The target is the mitochondrial 10 kDa heat shock protein of Saccharomyces cerevisiae.

Target sequence: STLLKSAKSIVPLMDRVLVQRIKAQAKTASGLYLPEKNVEKLNQAEVVAVGPGFTDANGNKVVPQVKVGDQVLIPQFGGSTIKLGNDDEVILFRDAEILAKIAKD

Starting nanobody, numbered sequentially along the chain: DVQLVESGGGLVQPGGSLRLSCAASGFTFSSRFMGWFRQAPGKEREFIGAISRSGIFPFYAVSEWGRFTISRDNSKNTLYLQMNSLRPEDTAVYYCAAVGSISNDGRPEVDYWGQGTLVTVSS

Structure prediction before any mutation:
């Protein structure tokens, strides 16, 4: 088993994904262009933990399509926000709620 | 050019502690997951763990449970590995790495490797 040593140890279950929002400057550096009118509804985040997935009714293993280390777009609303202190926070989403992966250059 | 330079290795007694540092240059340090690996004599390189871009969320391989702590200081472009309760089997060359993604089976993708620093745990 794995034991993380901090109060920030959050282990997503099933198809859940834990993300942390990225500061706005990273969207320009990544080459991803978002028109200003649309940026207020979309946020960039990094994936910091991924659940193990689940087995569907047909016996197929269904796992989240994102991996730890990916940068993603998340909706403006939704998910479960967890405050970590010092103005840090993370959001727990189901993988289906994540809008897109941001490709690496 | 990308450079990852480890330091802080050396000889330490069993039960002792050691703090490794990795100085990064040639890329935007804060934009990358960073990680540590080690390679004992005669063995394959082993993933120890990684830490998120913000430095808040570490990911550890199961075998290093509880004795090792990864941290980073983005203002100094430096990654750290604090090793406690060291054992002779921890003797290895320790490598800093810039990590892309970590697959669901725990296999990291490495973009850049460091030079390595030798840690010897012996009486």
């Amino acid at each position: 088993s794995t034991l993380l040593k901090s109060a920030k140890s959050i282990v997503p279950l099933m198809d859940r994904v834990l993300v942390q929002r990225i500061k706005a400057q990273a969207k320009t550096a990544s080459g991803l262009y978002l028109p200003e009118k649309n940026v207020e509804k979309l946020n960039q985040a990094e994936v910091v933990a991924v659940g193990p997935g689940f087995t569907d009714a047909n016996g197929n293993k269904v796992v989240p399509q994102v991996k730890v280390g990916d940068q993603v777009l998340i909706p403006q609303f939704g998910g479960s926000t967890i405050k970590l202190g010092n103005d840090d926070e993370v959001i727990l989403f189901r993988d289906a709620e994540i809008l897109a992966k941001i490709a690496k250059d | 050019d990308v450079q990852l330079v480890e330091s802080g290795g050396g000889l330490v007694q069993p039960g002792g502690s050691l703090r490794l540092s990795c100085a990064a240059s040639g890329f935007t340090f804060s934009s990358r997951f960073m990680g540590w690996f080690r390679q004992a004599p005669g063995k394959e390189r082993e993933f120890i763990g990684a830490i998120s871009r913000s430095g808040i969320f570490p990911f550890y391989a199961v075998s290093e449970w509880g004795r090792f702590t990864i941290s980073r200081d983005n203002s100094k472009n430096t990654l750290y590995l604090q090793m406690n309760s060291l054992r002779p089997e921890d003797t290895a060359v320790y490598y800093c790495a810039a990590v892309g993604s970590i697959s669901n089976d725990g296999r990291p993708e490495v973009d850049y490797w460091g030079q390595g620093t030798l840690v010897t745990v012996s009486s």

Every structure and every effect on binding below is a computational prediction, not a measurement.

Problem: If the S52N/I56L/P58V variant of the nanobody were made, would it lose grip on the target?

Solution: No, its grip is predicted to tighten, and it becomes the template, the best design so far. In CDR2, S52 only grazes target E46 and V48, whereas the longer N52 hydrogen-bonds to target Q20 and E46. L56 keeps the contact with target D88 and adds hydrophobic L84, while V58 just brushes target K5 and A7. No single mutation can take the credit.

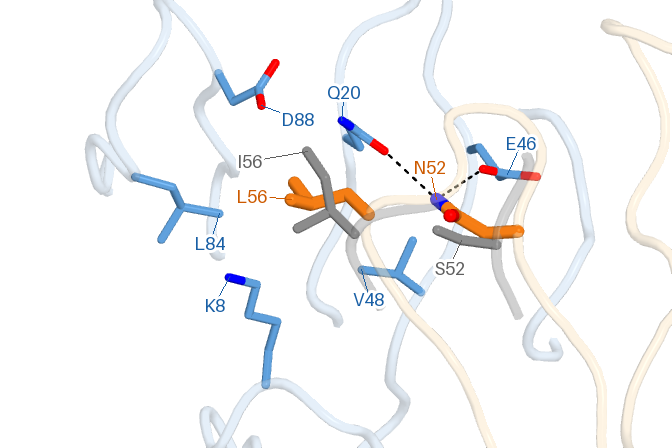
I56L and S52N near target Q20, E46, L84 and D88, with old side chains gray, new ones orange and target residues blue. Here and below, any dashes link polar atoms that lie close in one sampled model; the text counts only contacts that most of the models share.

Problem: I'm worried that F59D with S101Q might wreck binding. Should I be?

Solution: Yes, binding is predicted to worsen greatly, so the template stays. Its F59 rests on target V48 and V68, and S101 in CDR3 on target K67. The variant has no reliable pose, but a carboxylate plausibly suits those valines poorly.

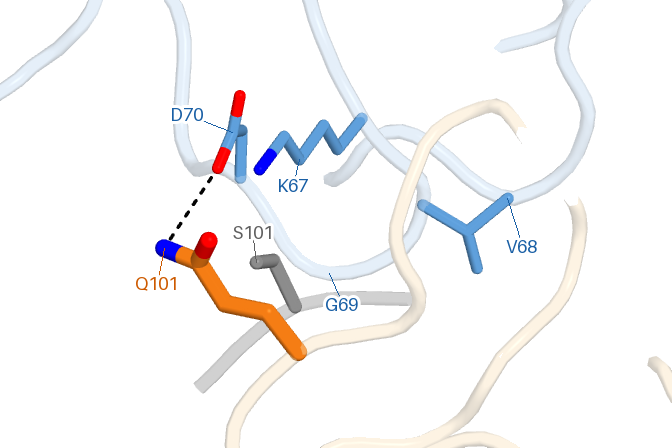
S101Q beside target K67, V68, G69 and D70.

Problem: Could you help me understand how R53K, S101R and D111I together affect recognition of the target?

Solution: Predicted recognition suffers badly, and the mutations are dropped. In the template, R53 forms a salt bridge with target E46, and D111 with target K104. The variant cannot be placed confidently. Disturbing both bridges and putting arginine beside target K67 may all hurt.

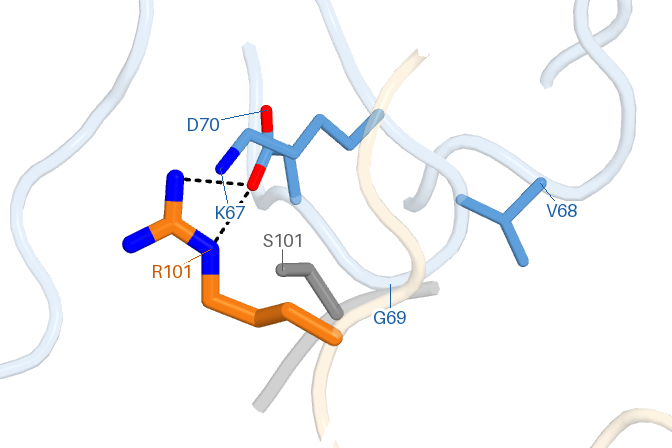
S101R beside target K67, V68, G69 and D70.

Problem: How does the L56D/F59R/I102Y variant compare with the template?

Solution: It is predicted to underperform by a wide margin and is discarded. Binder L56 lies against target L84 and D88, F59 against target V48 and V68, and I102 against target V68. No dependable pose emerges, perhaps because two hydrophobic side chains become charged, one of them an acid facing target D88.

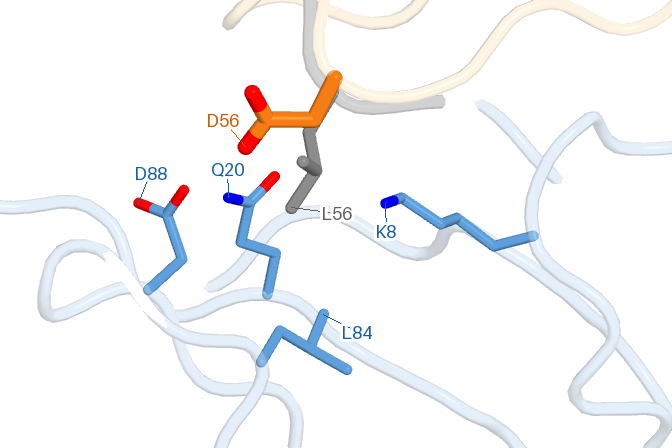
L56D, laid onto the template's pose, near target K8, Q20, L84 and D88.

Problem: Are G100Q, G106I and D111E together expected to increase affinity?

Solution: No, a decrease is expected, and the template stands. Q100 leans on target K104, which glycine barely reaches, but E111 loses the salt bridge that D111 makes with that lysine. Binder position 106 has no steady contact either way. Keeping a charge does not guarantee keeping its salt bridge.

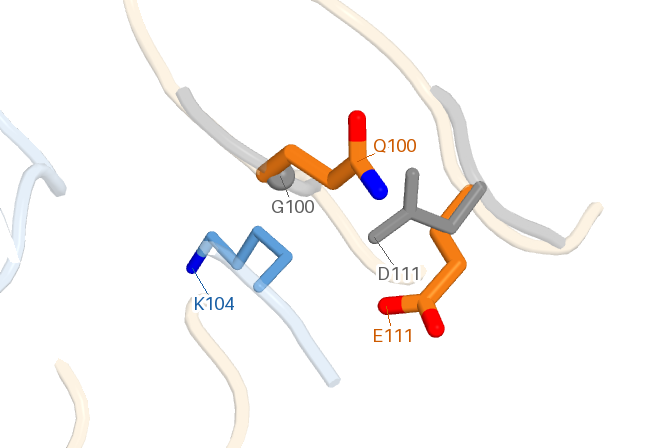
G100Q and D111E near target K104, with the old binder laid onto the new pose.

Problem: With R53A and S103I, is binding increased, decreased or unchanged?

Solution: Decreased, by prediction, so neither is kept. A53 retains the backbone hydrogen bond to target E46 but loses arginine's packing and salt bridge there. I103 gives up serine's contact with target K67. A new backbone hydrogen bond from binder S31 to target Q71 apparently fails to compensate.

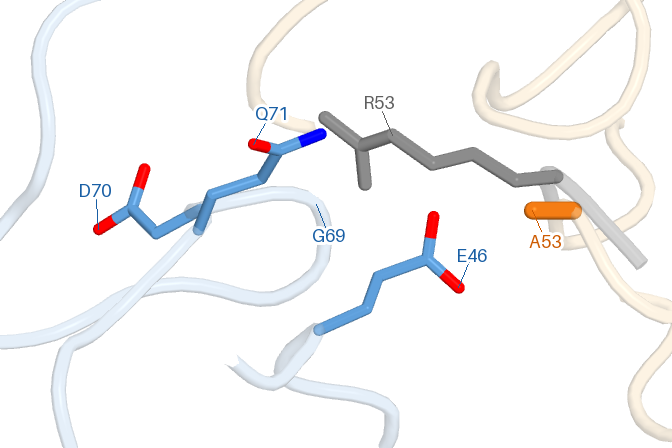
R53A near target E46, G69, D70 and Q71.

Problem: If the R53E/G100I variant were made, would it lose grip on the target?

Solution: Yes, its predicted grip loosens sharply, and it is set aside. The model finds no trustworthy pose. Charge reversal at binder position 53 probably turns attraction to target E46 into repulsion, though I100 also adds bulk where glycine skims target G69, D70 and K104.

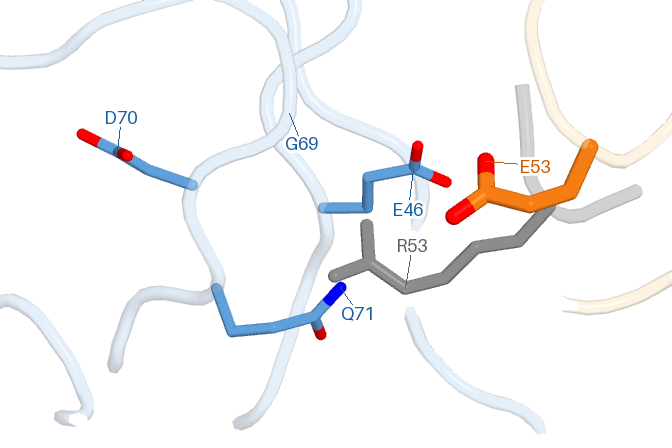
R53E near target E46, G69, D70 and Q71.

Problem: Should I worry that F57Y, F59W and S103D might wreck binding?

Solution: Yes, binding is predicted to worsen, and the template is retained. Y57 adds target K8 and L18 to phenylalanine's contacts with V48 and V90, and W59 adds target L4 and K5. D103 meets target K67 more lightly than serine does. The larger rings touch more of the target, so the contacts do not readily explain the loss.

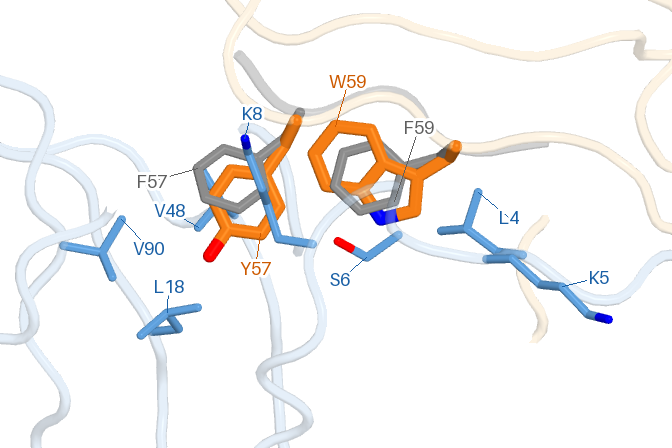
F57Y and F59W among target L4, K5, K8, L18, V48 and V90.

Problem: What do F33M, S103D and D105Y do to recognition of the target?

Solution: Predicted recognition improves, making this the new template. In CDR1, M33 keeps the ring's contacts with target V68 and G69 but leaves E46, against which binder N52 now settles. Binder F57 gains target L84. D103 rests on target K67 as serine does, and binder position 105 still has no steady partner. Flexible methionine may let CDR2 seat better, though this step does not isolate it.

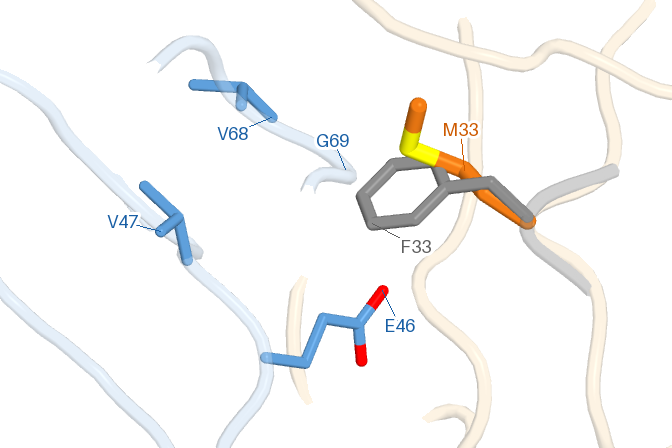
F33M near target E46, V47, V68 and G69.

Problem: How does the binder fare against the template with M33W, R53H and F57M?

Solution: It is predicted to fall far short and goes no further. This step disturbs M33 on target V68 and G69, R53 on target E46, G69 and Q71, and F57 on target V48, L84 and V90. There is no credible pose, and the loss cannot be divided among the mutations.

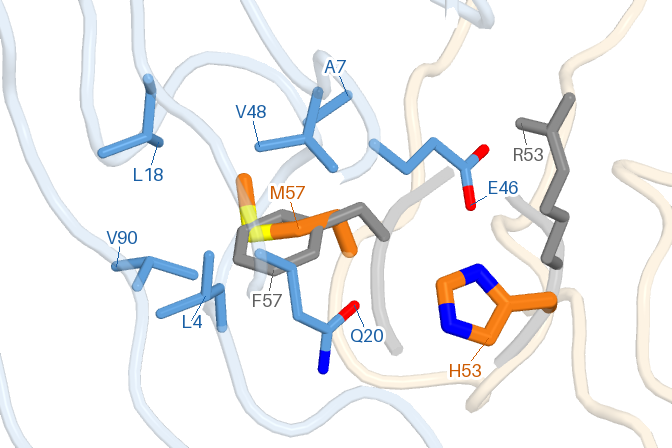
F57M and R53H near target L18, Q20, E46, V48 and V90.

Problem: Is R53K with F59V expected to raise affinity?

Solution: No, affinity is expected to fall, and both are dropped. K53 still touches target E46 and hydrogen-bonds to Q71, but lacks arginine's salt bridge and its bond to the target G69 backbone. Binder position 59 has no steady contact in this template or the variant, which points tentatively to the lysine.

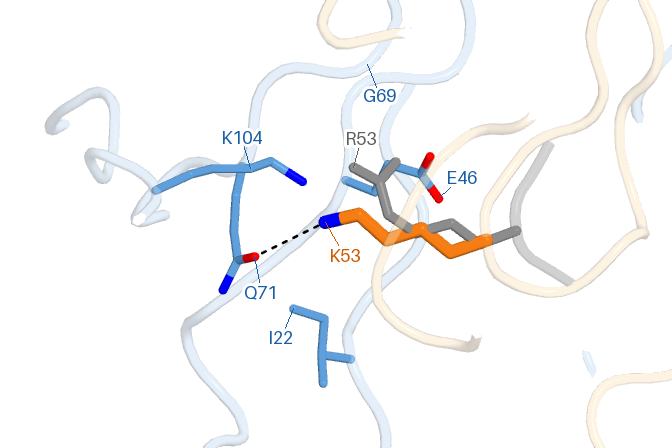
R53K near target I22, E46, G69 and Q71.

Problem: Would you classify binding with M33F and N104P as increased, decreased or unchanged?

Solution: Modelled binding is greatly decreased, so the template remains. F33 regains target E46 alongside V68 and G69, and binder W65 picks up target K5. P104 loses asparagine's faint contacts with target V50, V63 and P64. Since earlier templates accommodate F33, proline may be straining CDR3, although the reversion could contribute.

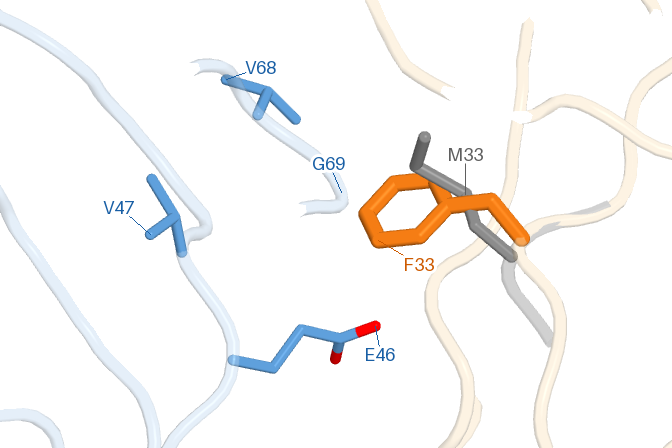
M33F near target E46, V47, V68 and G69.

Problem: Would a variant carrying S54Y, F59Y and N104Y lose grip on the target?

Solution: Yes, its computed grip loosens, and it is not adopted. Y54 trades serine's hydrogen bond to target Q20 for packing there and a bond to the target K23 backbone. Y104 engages target P52 and V63, while Y59 finds no steady partner. The pose shifts: N52 no longer lies against target E46, R53 loses its bond to target G69, and L56 leaves target D88. Those losses may outweigh the gains.

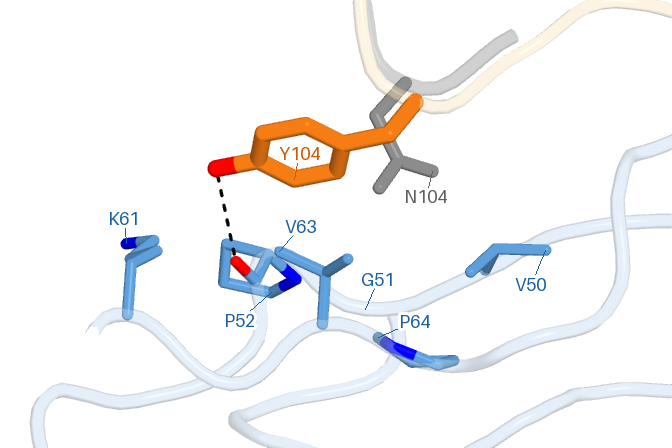
N104Y near target V50, P52, K61, V63 and P64.

Problem: I'm worried that G100Y with N104R might wreck binding. Should I be?

Solution: No, the pair is predicted to enhance binding and joins the template. Where glycine makes only glancing contacts, Y100 lies along target K104 and hydrogen-bonds to its backbone. Binder R104 rests on target V63 more fully than asparagine does, despite the nearby positive charge of target K61. The pose shifts, and binder E109 gains a salt bridge with target K104. A fuller enclosure of that lysine may explain the gain.

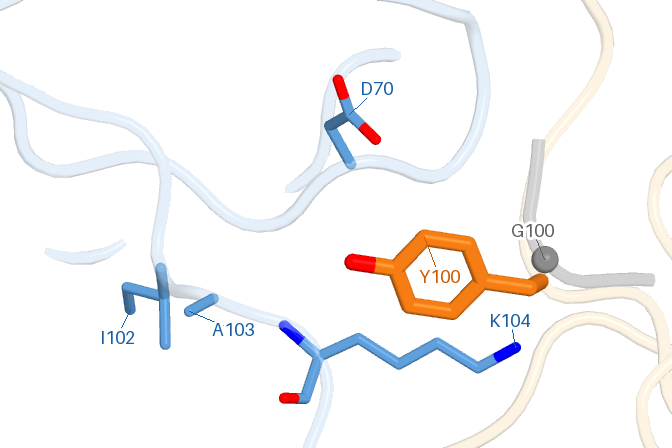
G100Y near target D70, I102, A103 and K104.

Problem: How do N52S and R104N affect recognition of the target?

Solution: Predicted recognition suffers, so neither reversion is kept. S52 loses the hydrogen bonds to target Q20 and E46 and only skims E46 and V48. N104 escapes the charge of target K61 but scarcely reaches V63, and binder R53 slips off target Q71. The longer side chains seem useful, though their contributions cannot be separated.

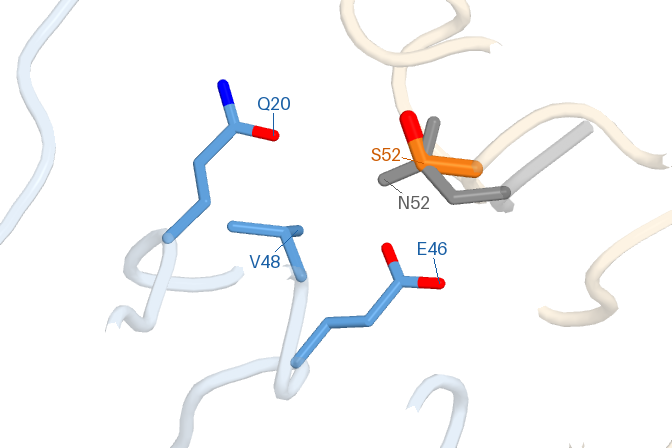
N52S near target Q20, E46 and V48.

Problem: How does the S54G/S101R/D111K variant measure up to the template?

Solution: It is predicted to do much worse and is rejected. R101 keeps the contact with target K67 and gains a salt bridge with target D70, but G54 loses the hydrogen bond to target Q20. K111 bonds to the target D105 backbone, while target K104 loses its salt bridges to both binder positions 109 and 111. The new bridge apparently cannot repay these losses.

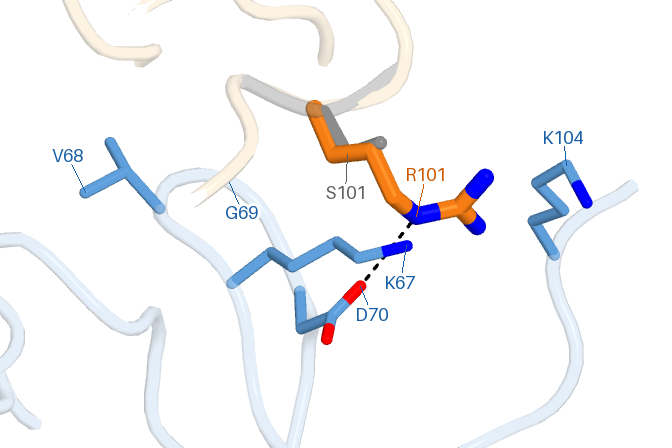
S101R near target K67, D70 and K104.

Problem: Is R53H with D111E expected to increase affinity?

Solution: No, little change is expected, and the template stays. H53 lacks arginine's salt bridge but hydrogen-bonds to target E46 and the R21 backbone, and nestles against target Q20, I22 and E46. The pose shifts, and the binder S31 backbone bonds to target Q71. These gains may offset the salt bridges to target K104 lost at binder positions 109 and 111.

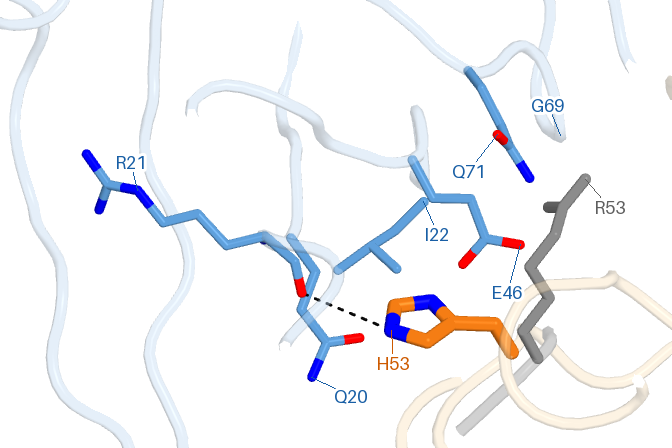
R53H near target Q20, R21, I22, E46 and Q71.

Problem: With N52R and Y100H, is binding increased, decreased or unchanged?

Solution: Predicted binding is sharply decreased, and both are discarded. The template's N52 hydrogen-bonds to target Q20 and E46, and its Y100 to the target K104 backbone. The variant's placement is uncertain. Arginine may be too large for asparagine's site, and histidine may not match tyrosine's reach.

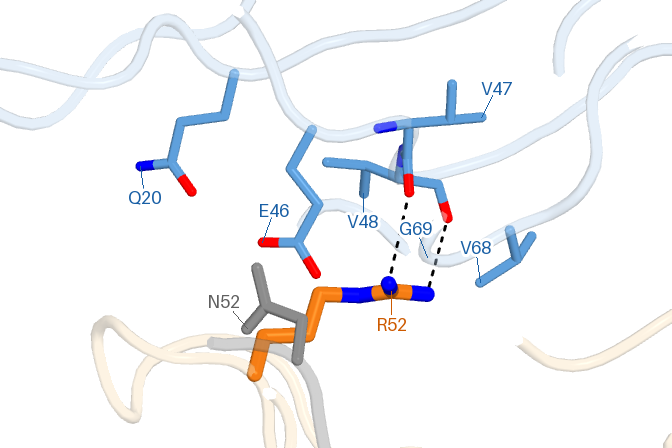
N52R near target Q20, E46, V48 and V68.

Problem: If the N52Y/S54E/F57I variant were made, would it lose grip on the target?

Solution: Yes, its modelled grip loosens drastically, leaving the template in place. Binder N52 and S54 both hydrogen-bond to target Q20, and F57 covers target A7, L18, V48 and V90. The variant yields no convincing pose. Tyrosine may crowd the polar site, glutamate may repel target E46, and isoleucine may underfill the hydrophobic patch.

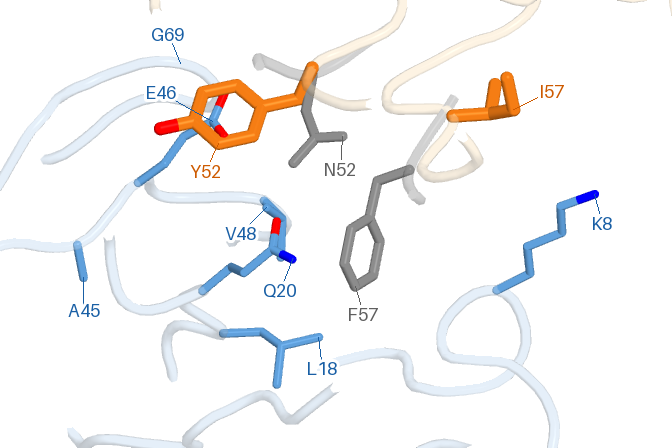
F57I and N52Y, laid onto the template's pose, near target L18, Q20, E46 and V48.

The best design overall carries F33M, S52N, I56L, P58V, G100Y, S103D, N104R and D105Y. It is predicted to bind far better than the starting nanobody, and its interface is modelled with confidence.

Final sequence: DVQLVESGGGLVQPGGSLRLSCAASGFTFSSRMMGWFRQAPGKEREFIGAINRSGLFVFYAVSEWGRFTISRDNSKNTLYLQMNSLRPEDTAVYYCAAVYSIDRYGRPEVDYWGQGTLVTVSS

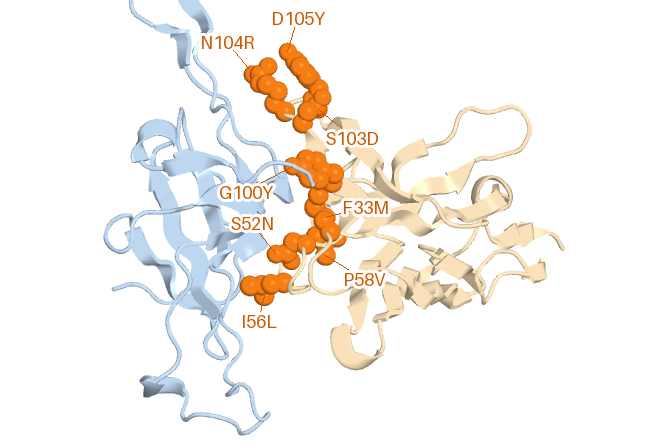
The final complex, with the target pale blue, the binder pale orange and the side chains that differ from the start as orange spheres.

The predictions favor a binder whose CDR2 meets target Q20 and E46 with compact polar side chains, N52 and S54, and with R53, which forms a salt bridge to E46. Histidine at 53 holds level in one combination, while variants carrying lysine, alanine or glutamate there fall behind. Around this polar centre they favor hydrophobic side chains: L56 on target L84, F57 on target L18, V48 and V90, and M33 and I102 on target V68, with which I102 also shares a backbone hydrogen bond.

In CDR3, they favor surrounding target K104 with aromatic Y100 and acidic E109 and D111, placing small S101 and D103 against target K67, and reaching target V63 with the long side chain of R104. They disfavor charges at the hydrophobic contacts, bulky residues at binder positions 52, 54 and 101, proline at 104, and removal of the acid at 111. Because every step combines mutations, these preferences for individual positions remain inferences.